Client: The target is a bacterial CENP-V/GFA domain-containing protein.

Target sequence: MIHGSCLCKEVTFTINGNLHSGRYCHCDNCRKFSGTSPAAWAMAQTSDFVIQSANNSVSKFNSGRGLRCFCAHCGSPLWFESLEYPNTIAIPLGVLDHGYIPPLKMHIWTQSRPTWCAIYDELPQHKTYP

Starting nanobody, numbered sequentially: EVQLVESGGGLVQPGRSLTLSCAASGFTVSDSIMGWYRQAPGKQRELVALIEDGRIKYADSVKGRFTISRDNAKNSIYLQMNSLRPEDTALYYCAKIDLSSRNTSEPLKVYWGQGTQVTVSS

This is the structural model for those sequences.
Amino acid sequence: MIHGSCLCKEVTFTINGNLHSGRYCHCDNCRKFSGTSPAAWAMAQTSDFVIQSANNSVSKFNSGRGLRCFCAHCGSPLWFESLEYPNTIAIPLGVLDHGYIPPLKMHIWTQSRPTWCAIYDELPQHKTYP
Amino acid sequence: EVQLVESGGGLVQPGRSLTLSCAASGFTVSDSIMGWYRQAPGKQRELVALIEDGRIKYADSVKGRFTISRDNAKNSIYLQMNSLRPEDTALYYCAKIDLSSRNTSEPLKVYWGQGTQVTVSS
């Protein structure tokens, strides 16, 4: 079982299953939402994902391709709910507390990589998406 | 109770056309975000087309070939599928989509129909 949380702990979640498809995303939306580049995230099945927030502290921003979900109290970016693939949740690796983290396998959206964010590994690079 | 009933699926040859229909009850389609999704064997369910008041979005793979429409008097949506290809073979689902920030206890809430099969083969 995989656990994640925001900085202030008012939002926690569990994933009863595996994360998969770990990747670095260099796109502008990920950069603006997370405040850094690249964003490292992996995918979960929506059916495995359970949210716990006693104070109802989850807030969602519709970015066009889906809902960018964050803690309304501390601002931590927490997950992405894809409109294009509604059975899938994207999880930033940085909010995970416990459980298996899959290896990061590629860079996507490298055409939007900022000049200060060099790539030093040998992972496959895709200008947009494979 | 939300109910979505798809119809119009079938077996067709490549290059032909089909029209899918979705009759909705328990809510008003004109007040909702409605869409068509599809699921091919071994693949995850994916967006085909979305319609919200004044806005329409298509998946890149169907853009220019498929047209979503809405009939508010019949409380129904449609998918006109032209120039069908074998890769369009899938179970097609009508969906009502809740993007409200008020639904904070669950991920994206989607109400699904039972699906209608579209098979494109020679």

Consultant: All structures and binding outcomes here are computed predictions, not measurements.

Client: In the binder's CDR3 loop, Leu99 rests against target Leu67, Ser101 has no steady partner, and Ser105 grazes target Ile51. How do you rate L99Y, S101N and S105A together?

Consultant: Most likely very harmful to predicted binding. The mutant cannot be placed reliably on the target. Tyrosine may be too bulky beside target Leu67, but no swap is isolated. The starting design remains our template.

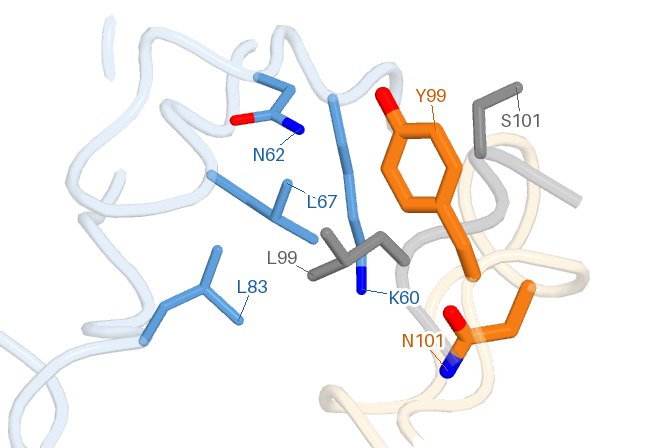
L99Y and S101N near target Lys60, Asn62, Leu67 and Leu83, with old side chains gray, new ones orange and target residues blue. The close-ups each come from a single predicted structure, whose polar contacts are dashed; the text goes by what most predictions agree on, which may be fewer bonds.

Client: Binder Lys57 forms a salt bridge with target Glu84, Pro107 meets target Thr46, and Leu108 lies against target Glu81 and Leu83, its backbone hydrogen-bonded to Glu81. Where does K57N, P107L and L108P rank against the template?

Consultant: Far below it in predicted binding, with no dependable bound structure. Proline lacks a backbone NH and could break the bond to target Glu81, while asparagine cannot keep the salt bridge.

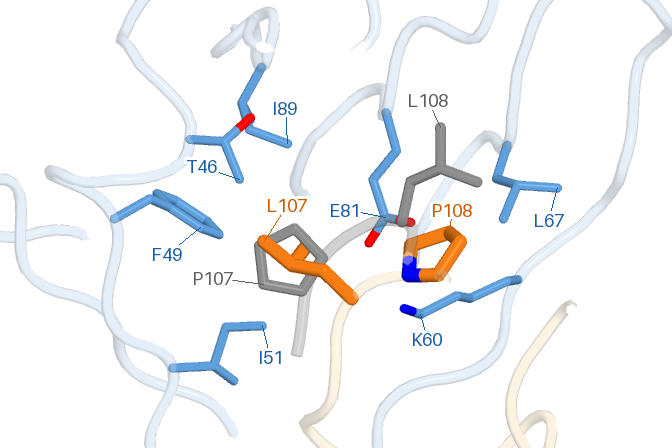
P107L and L108P near target Thr46, Phe49, Ile51 and Glu81.

Client: Binder Arg55, in CDR2, has no lasting contact, and Thr104 brushes target Ile51, Val58 and Lys60. Do R55E and T104S weaken binding?

Consultant: No, predicted binding is about unchanged, so the template stays. Binder Glu55 is also unengaged, which may be why the charge reversal is tolerated. Ser104 skims target Asn56, Val58 and Lys60, and binder Lys57 gains a hydrogen bond to the backbone of target Gly64.

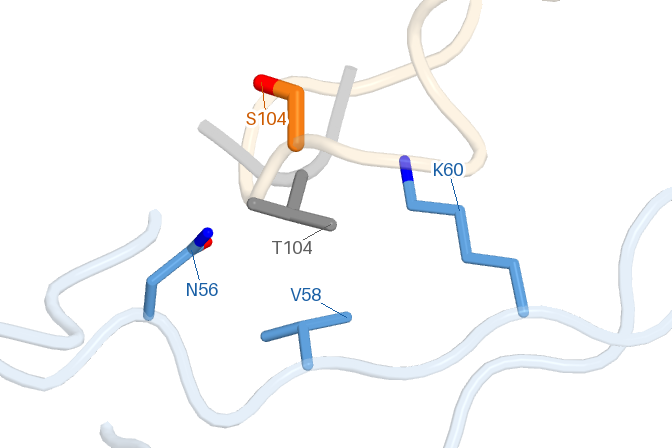
T104S beside target Asn56, Val58 and Lys60.

Client: Binder Glu52 and Asn103 lack steady contacts, while Pro107 sits on target Thr46. Rate E52I, N103Y and P107L.

Consultant: Beneficial, the predictions suggest, and this becomes the template. Binder Leu107 nestles against target Phe49, Ile51 and Glu81, plausibly covering a greasy patch on the strands that proline cannot reach. Ile52 lightly touches target Leu83, and Tyr103 target Asn56. The backbone of binder Ser101 also bonds to target Lys60, and binder Arg102 leans on target Lys60 and Leu67, so the credit may be shared.

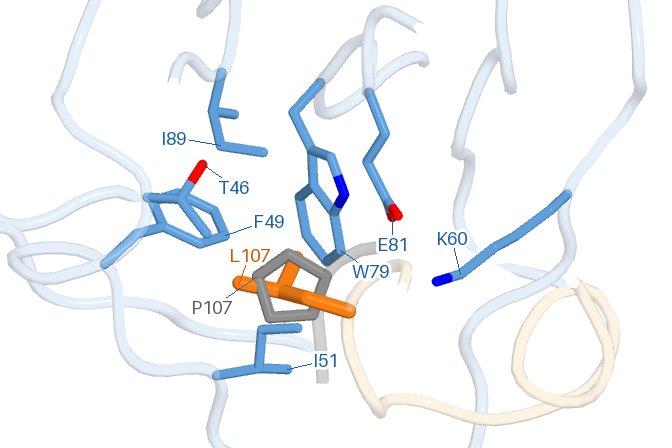
P107L among target Thr46, Phe49, Ile51 and Glu81.

Client: Binder Lys57 now only grazes target Gly64 and Arg65, and Ile97 in CDR3 presses on target Leu83. How does K57I with I97V rank?

Consultant: Above the template in predicted binding, so both swaps carry forward. Binder Ile57 keeps the same faint contacts, Val97 eases off target Leu83, and binder Leu50 settles onto that leucine. The recent contacts of binder Ser101 and Arg102 disappear. Repacking around target Leu83 may help, though the contacts do not clearly explain the gain.

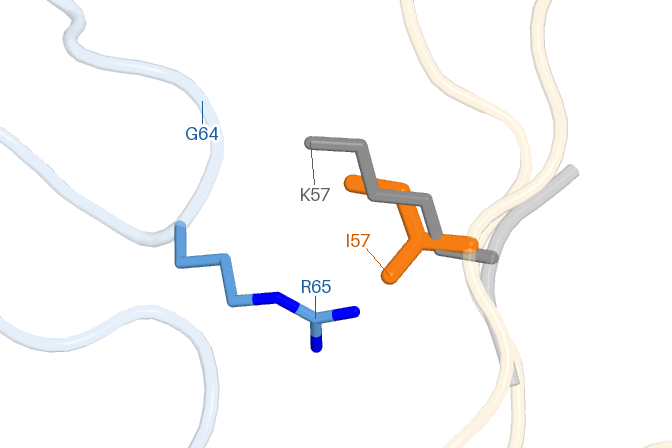
K57I beside target Gly64 and Arg65.

Client: Binder Ile57 skims target Gly64 and Arg65, and Leu107 fits against target Phe49, Ile51, Glu81 and Ile89. Do I57D and L107Y make a weaker binder?

Consultant: Yes, it is predicted to be much weaker. Tyr107 trades target Phe49 and Ile89 for Thr46, and Asp57 only brushes target Arg65. Binder Leu50 leaves target Leu83, although binder Thr104 gains a backbone bond with target Val58. The larger, more polar tyrosine may fit the patch poorly, and aspartate may add its own cost.

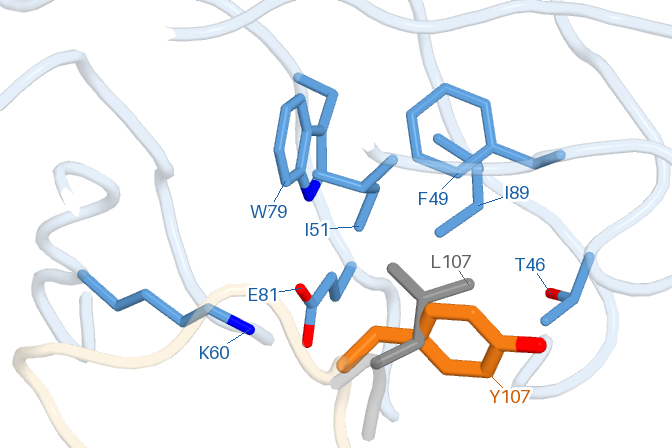
L107Y among target Thr46, Phe49, Ile51 and Ile89.

Client: Binder Ser100 has no stable partner, and Thr104 just reaches target Val58 and Lys60. How would you rate S100P with T104S?

Consultant: Most likely beneficial to predicted binding, and it becomes the template. Pro100 lies against target Lys60 and Leu67, while Ser104 keeps the light contacts. Binder Ser105 settles on target Val58, and binder Leu99 loosens from target Leu67. Proline may both add contact and stiffen the loop. T104S appeared earlier in a neutral mutant, which hints at proline's role without isolating it.

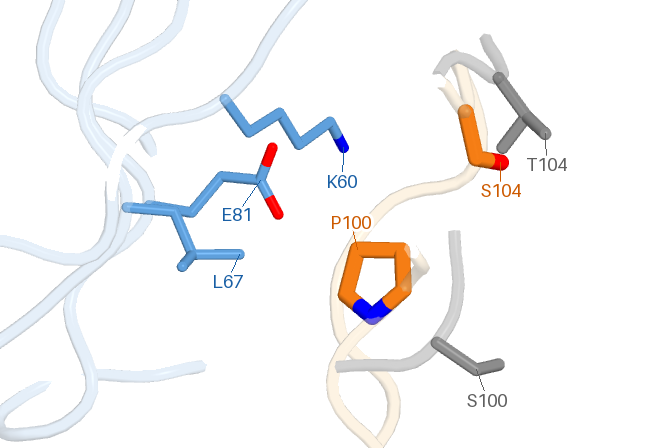
T104S and S100P with target Lys60, Leu67 and Glu81.

Client: Binder Pro100 sits on target Lys60 and Leu67, and the backbone of binder Glu106 bonds to that lysine. Where does P100W with E106Y rank?

Consultant: Far below the template, as computed. Tyr106 keeps the backbone bond, but Trp100 hardly reaches target Lys60. Binder Arg102 loses a backbone bond with that lysine, and Ser105 leaves target Val58. New packing by binder Leu99 on target Leu67 and binder Leu107 on target Trp79 does not compensate, perhaps because the loop loses the shape proline gave it.

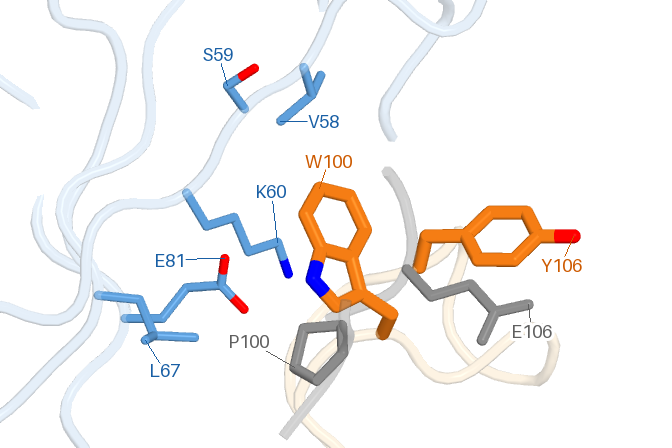
P100W and E106Y near target Val58, Lys60 and Leu67.

Client: Binder Ser101 grazes target Lys60, Ser104 grazes target Val58 and Lys60, and Ser105 rests on that valine. Do S101E, S104F and S105D weaken binding?

Consultant: Yes, greatly, by prediction, and no reliable complex emerges. This stretch may need small residues to lie along the target strand, though size and charge cannot be separated here.

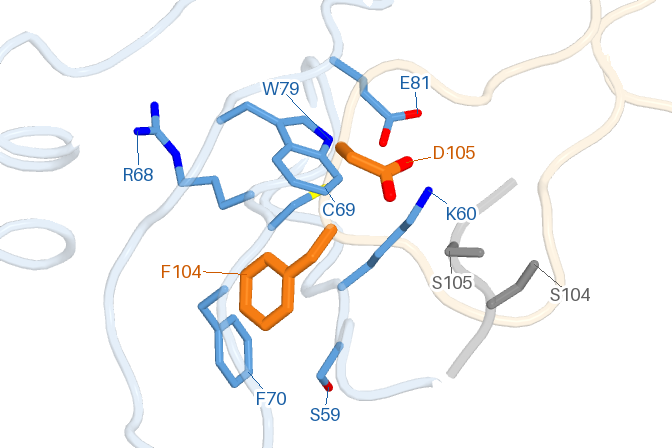
S104F and S105D overlaid on the template's pose, near target Ser59, Lys60, Phe70 and Trp79.

Client: Binder Val97 lightly contacts target Leu83, Ser101 target Lys60, and Tyr103 target Asn56, Val58 and Ser59. Rate V97A, S101D and Y103F.

Consultant: Very harmful, most likely, with no convincing modelled complex. Such faint contacts do not explain so large a drop. These residues might instead support the shape of CDR3.

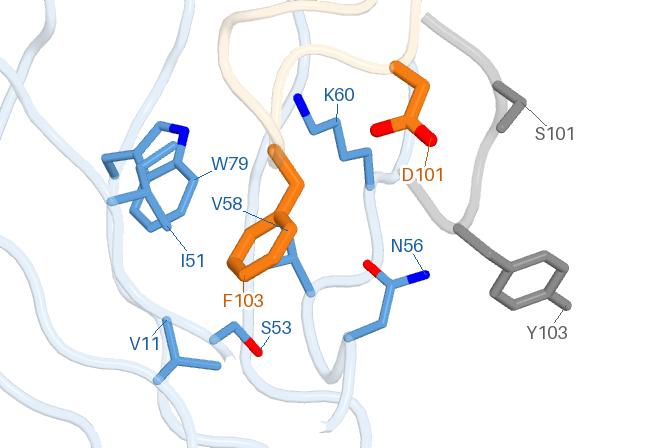
Y103F and S101D overlaid on the template's pose, near target Asn56, Val58 and Lys60.

Client: Binder Leu107 occupies the target's Phe49, Ile51, Glu81 and Ile89 patch, and Leu108 holds target Glu81 through packing and a backbone bond. How does L107F with L108K rank?

Consultant: Below the template in predicted binding. Phe107 exchanges target Ile89 for Thr46. Lys108 keeps its backbone bond, hydrogen-bonds to the backbones of target Ser82 and Pro86, and lies against target Leu83 and Pro86, while binder Val110 loses that proline. Both aromatic replacements at 107 miss target Ile89, suggesting leucine fits better. Lysine's new bonds may also fail to repay the cost of partly burying a charge.

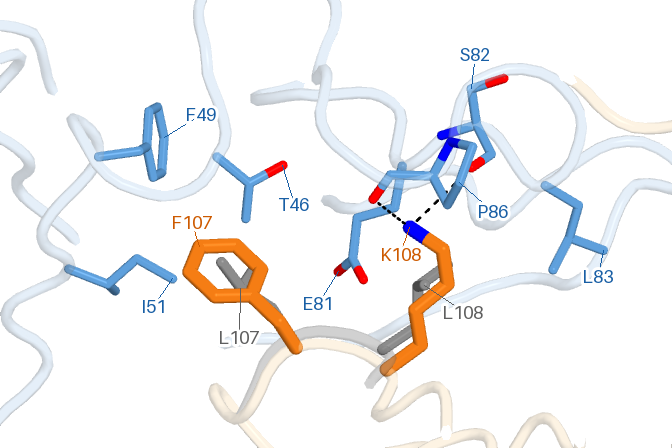
L107F and L108K among target Phe49, Ile51, Glu81, Ser82 and Pro86.

Client: Binder Arg55 is unengaged, Ile57 brushes target Gly64 and Arg65, and Ser104 brushes target Val58 and Lys60. Do R55L, I57D and S104W give a weaker binder?

Consultant: Yes, far weaker in the predictions. Leu55 stays free, Asp57 forms a salt bridge with target Arg65, and Trp104 covers target Ser53, Asn56 and Val58, hydrogen-bonding to Asn56. However, binder Leu50, Arg102 and Ser105 lose their holds on target Leu83, Lys60 and Val58, respectively. The new contacts seem to displace more useful ones, and both mutants carrying Asp57 lose the Leu50 packing.

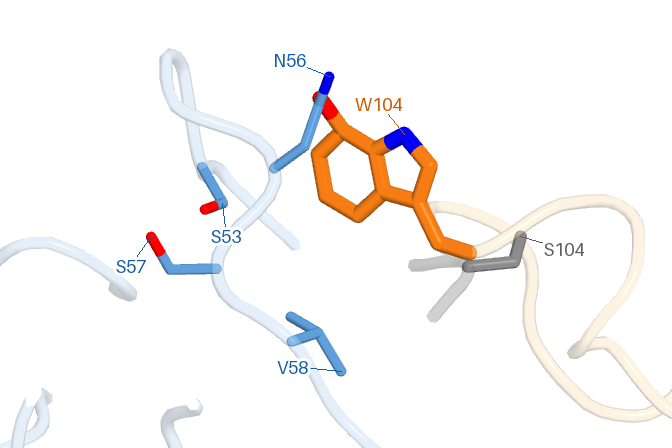
S104W beside target Ser53, Asn56 and Val58.

Client: Binder Arg102 and Glu106 bond through their backbones to target Lys60, and Ser105 lies on target Val58. What is your rating of R102W, S105D and E106W?

Consultant: Most likely very harmful, with no trustworthy pose predicted. Backbone bonds can survive a swap, but bulky tryptophans may push the loop out of position, and aspartate probably suits the nonpolar target Val58 poorly.

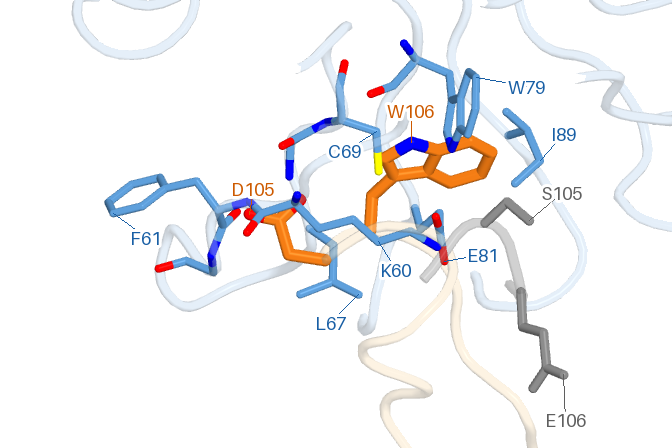
E106W and S105D overlaid on the template's pose, near target Lys60, Leu67, Trp79 and Glu81.

Client: Binder Ser101 skims target Lys60, and Arg102 pairs with its backbone. Where does S101G with R102I rank?

Consultant: Far below the template in predicted binding, without a settled placement. Glycine's flexibility or isoleucine's branching near the backbone could disturb that pairing.

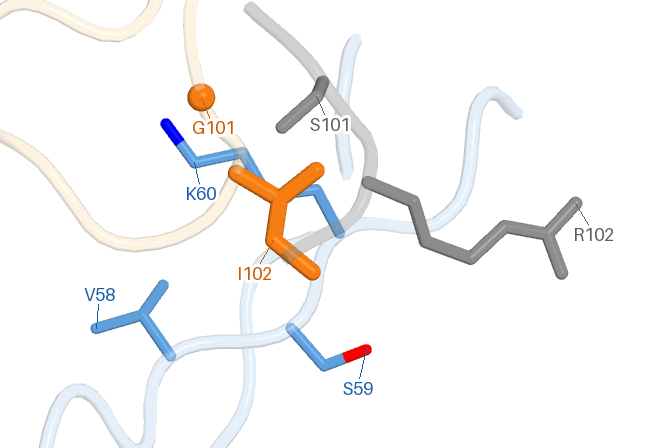
R102I and S101G overlaid on the template's pose, near target Val58, Ser59 and Lys60.

Client: Binder Pro100 contacts target Lys60 and Leu67, close to the backbone bond from binder Arg102. Do P100Q and R102W weaken binding?

Consultant: Yes, it is expected to be much weaker, and the bound arrangement is uncertain. Both replacements of Pro100 fare badly, consistent with a role in shaping the loop, but each comes with another swap.

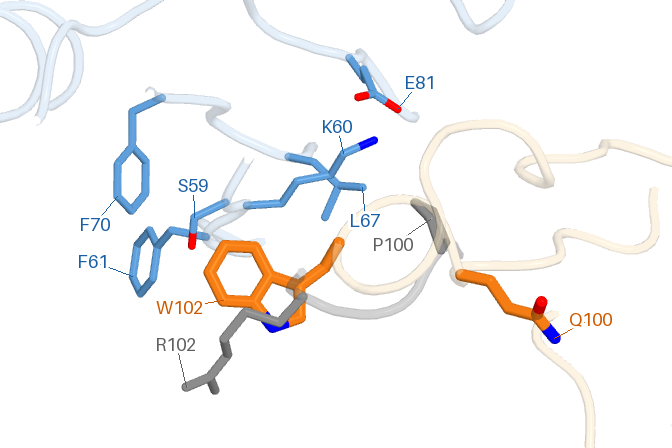
R102W and P100Q overlaid on the template's pose, near target Ser59, Lys60 and Leu67.

Client: Binder Tyr103 grazes target Asn56, Val58 and Ser59, and Ser104 grazes target Val58 and Lys60. Rate Y103R with S104M.

Consultant: Most likely harmful to predicted binding. The Arg103 backbone bonds to target Asn56, Met104 only skims target Asn56, Val58 and Lys60, and binder Leu107 adds packing on target Trp79. These contacts do not account for the decline.

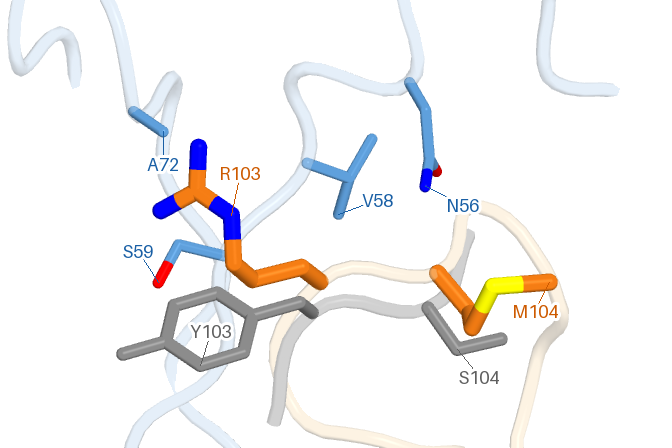
Y103R and S104M beside target Asn56, Val58 and Ser59.

Client: Binder Tyr58, in CDR2, just reaches target Arg65, and Leu99 lightly touches target Asn62, Leu67 and Leu83. How does Y58H with L99D rank?

Consultant: Far below the template, by prediction, with no dependable complex. Placing a charge near the target's leucines is plausibly costly, although the histidine may contribute.

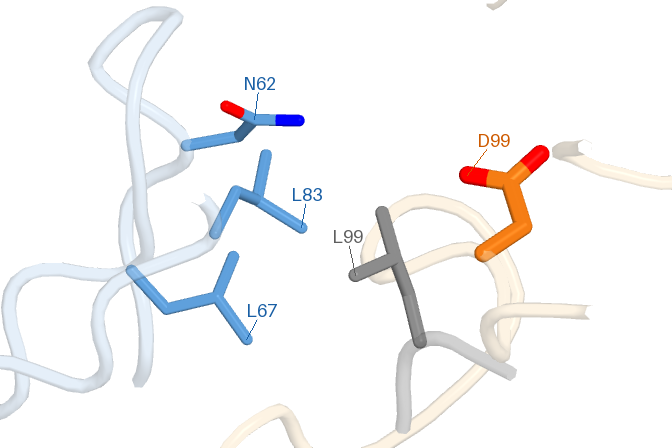
L99D overlaid on the template's pose, near target Asn62, Leu67 and Leu83.

Client: In CDR2, binder Ile52 brushes target Asn62 and Leu83, while Asp53 has no regular partner. Do I52Q and D53G weaken binding?

Consultant: No, computed binding is about the same, and the template is kept. Neither new residue makes a steady contact, suggesting these positions contribute little.

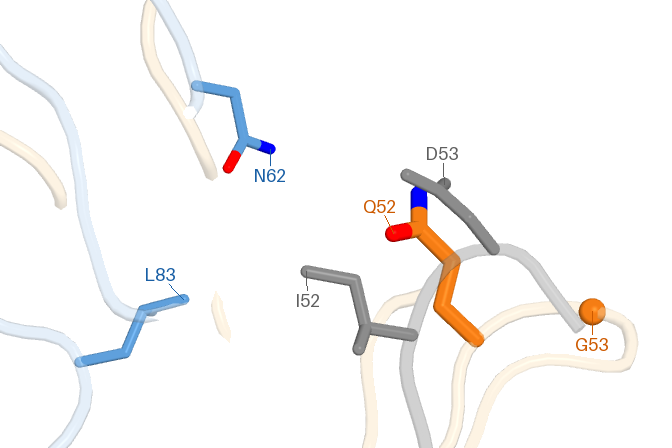
I52Q and D53G near target Asn62 and Leu83.

Client: Which design comes out best overall?

Consultant: The one carrying E52I, K57I, I97V, S100P, N103Y, T104S and P107L. It is predicted to bind far better than the start, with a confidently modelled interface.

Final sequence: EVQLVESGGGLVQPGRSLTLSCAASGFTVSDSIMGWYRQAPGKQRELVALIIDGRIIYADSVKGRFTISRDNAKNSIYLQMNSLRPEDTALYYCAKVDLPSRYSSELLKVYWGQGTQVTVSS

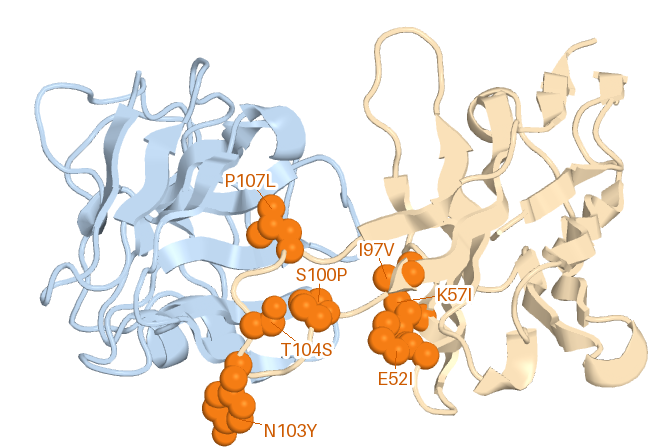
The whole final complex, with the target pale blue, the binder pale orange and side chains that differ from the start as orange spheres.

Client: What does this target want from a binder?

Consultant: The predictions favor a CDR3 that fits closely along the target's strands. Binder position 107 suits a medium aliphatic side chain, leucine, against target Phe49, Ile51, Glu81 and Ile89. Proline at 100 covers target Lys60 and Leu67, and small residues at 104 and 105 lie by target Val58. The backbones of binder Arg102 and Glu106 bond to target Lys60, and that of Leu108 to target Glu81, so loop shape probably matters greatly.

The target's loop from Leu83 to Pro86 is held largely by nonpolar packing. Binder Leu50 meets target Leu83, binder Leu47 pairs backbones with target Glu84, and binder Gln44 and Glu46 lie against target Tyr85. Binder Tyr37, Val110 and Trp112 gather on target Pro86, with Tyr37 also bonding to the backbone of target Leu83. None of these binder positions is varied, so their preferences are untested.

The predictions favor avoiding aromatics at binder 107, bulk at 100, 102 and 104, proline at 108, and acidic residues at 57, 99, 101 and 105, though each warning comes from combined swaps. Positions 52, 53 and 55 look more tolerant. Above all, they favor preserving the existing packing and backbone bonds over adding contacts that displace them.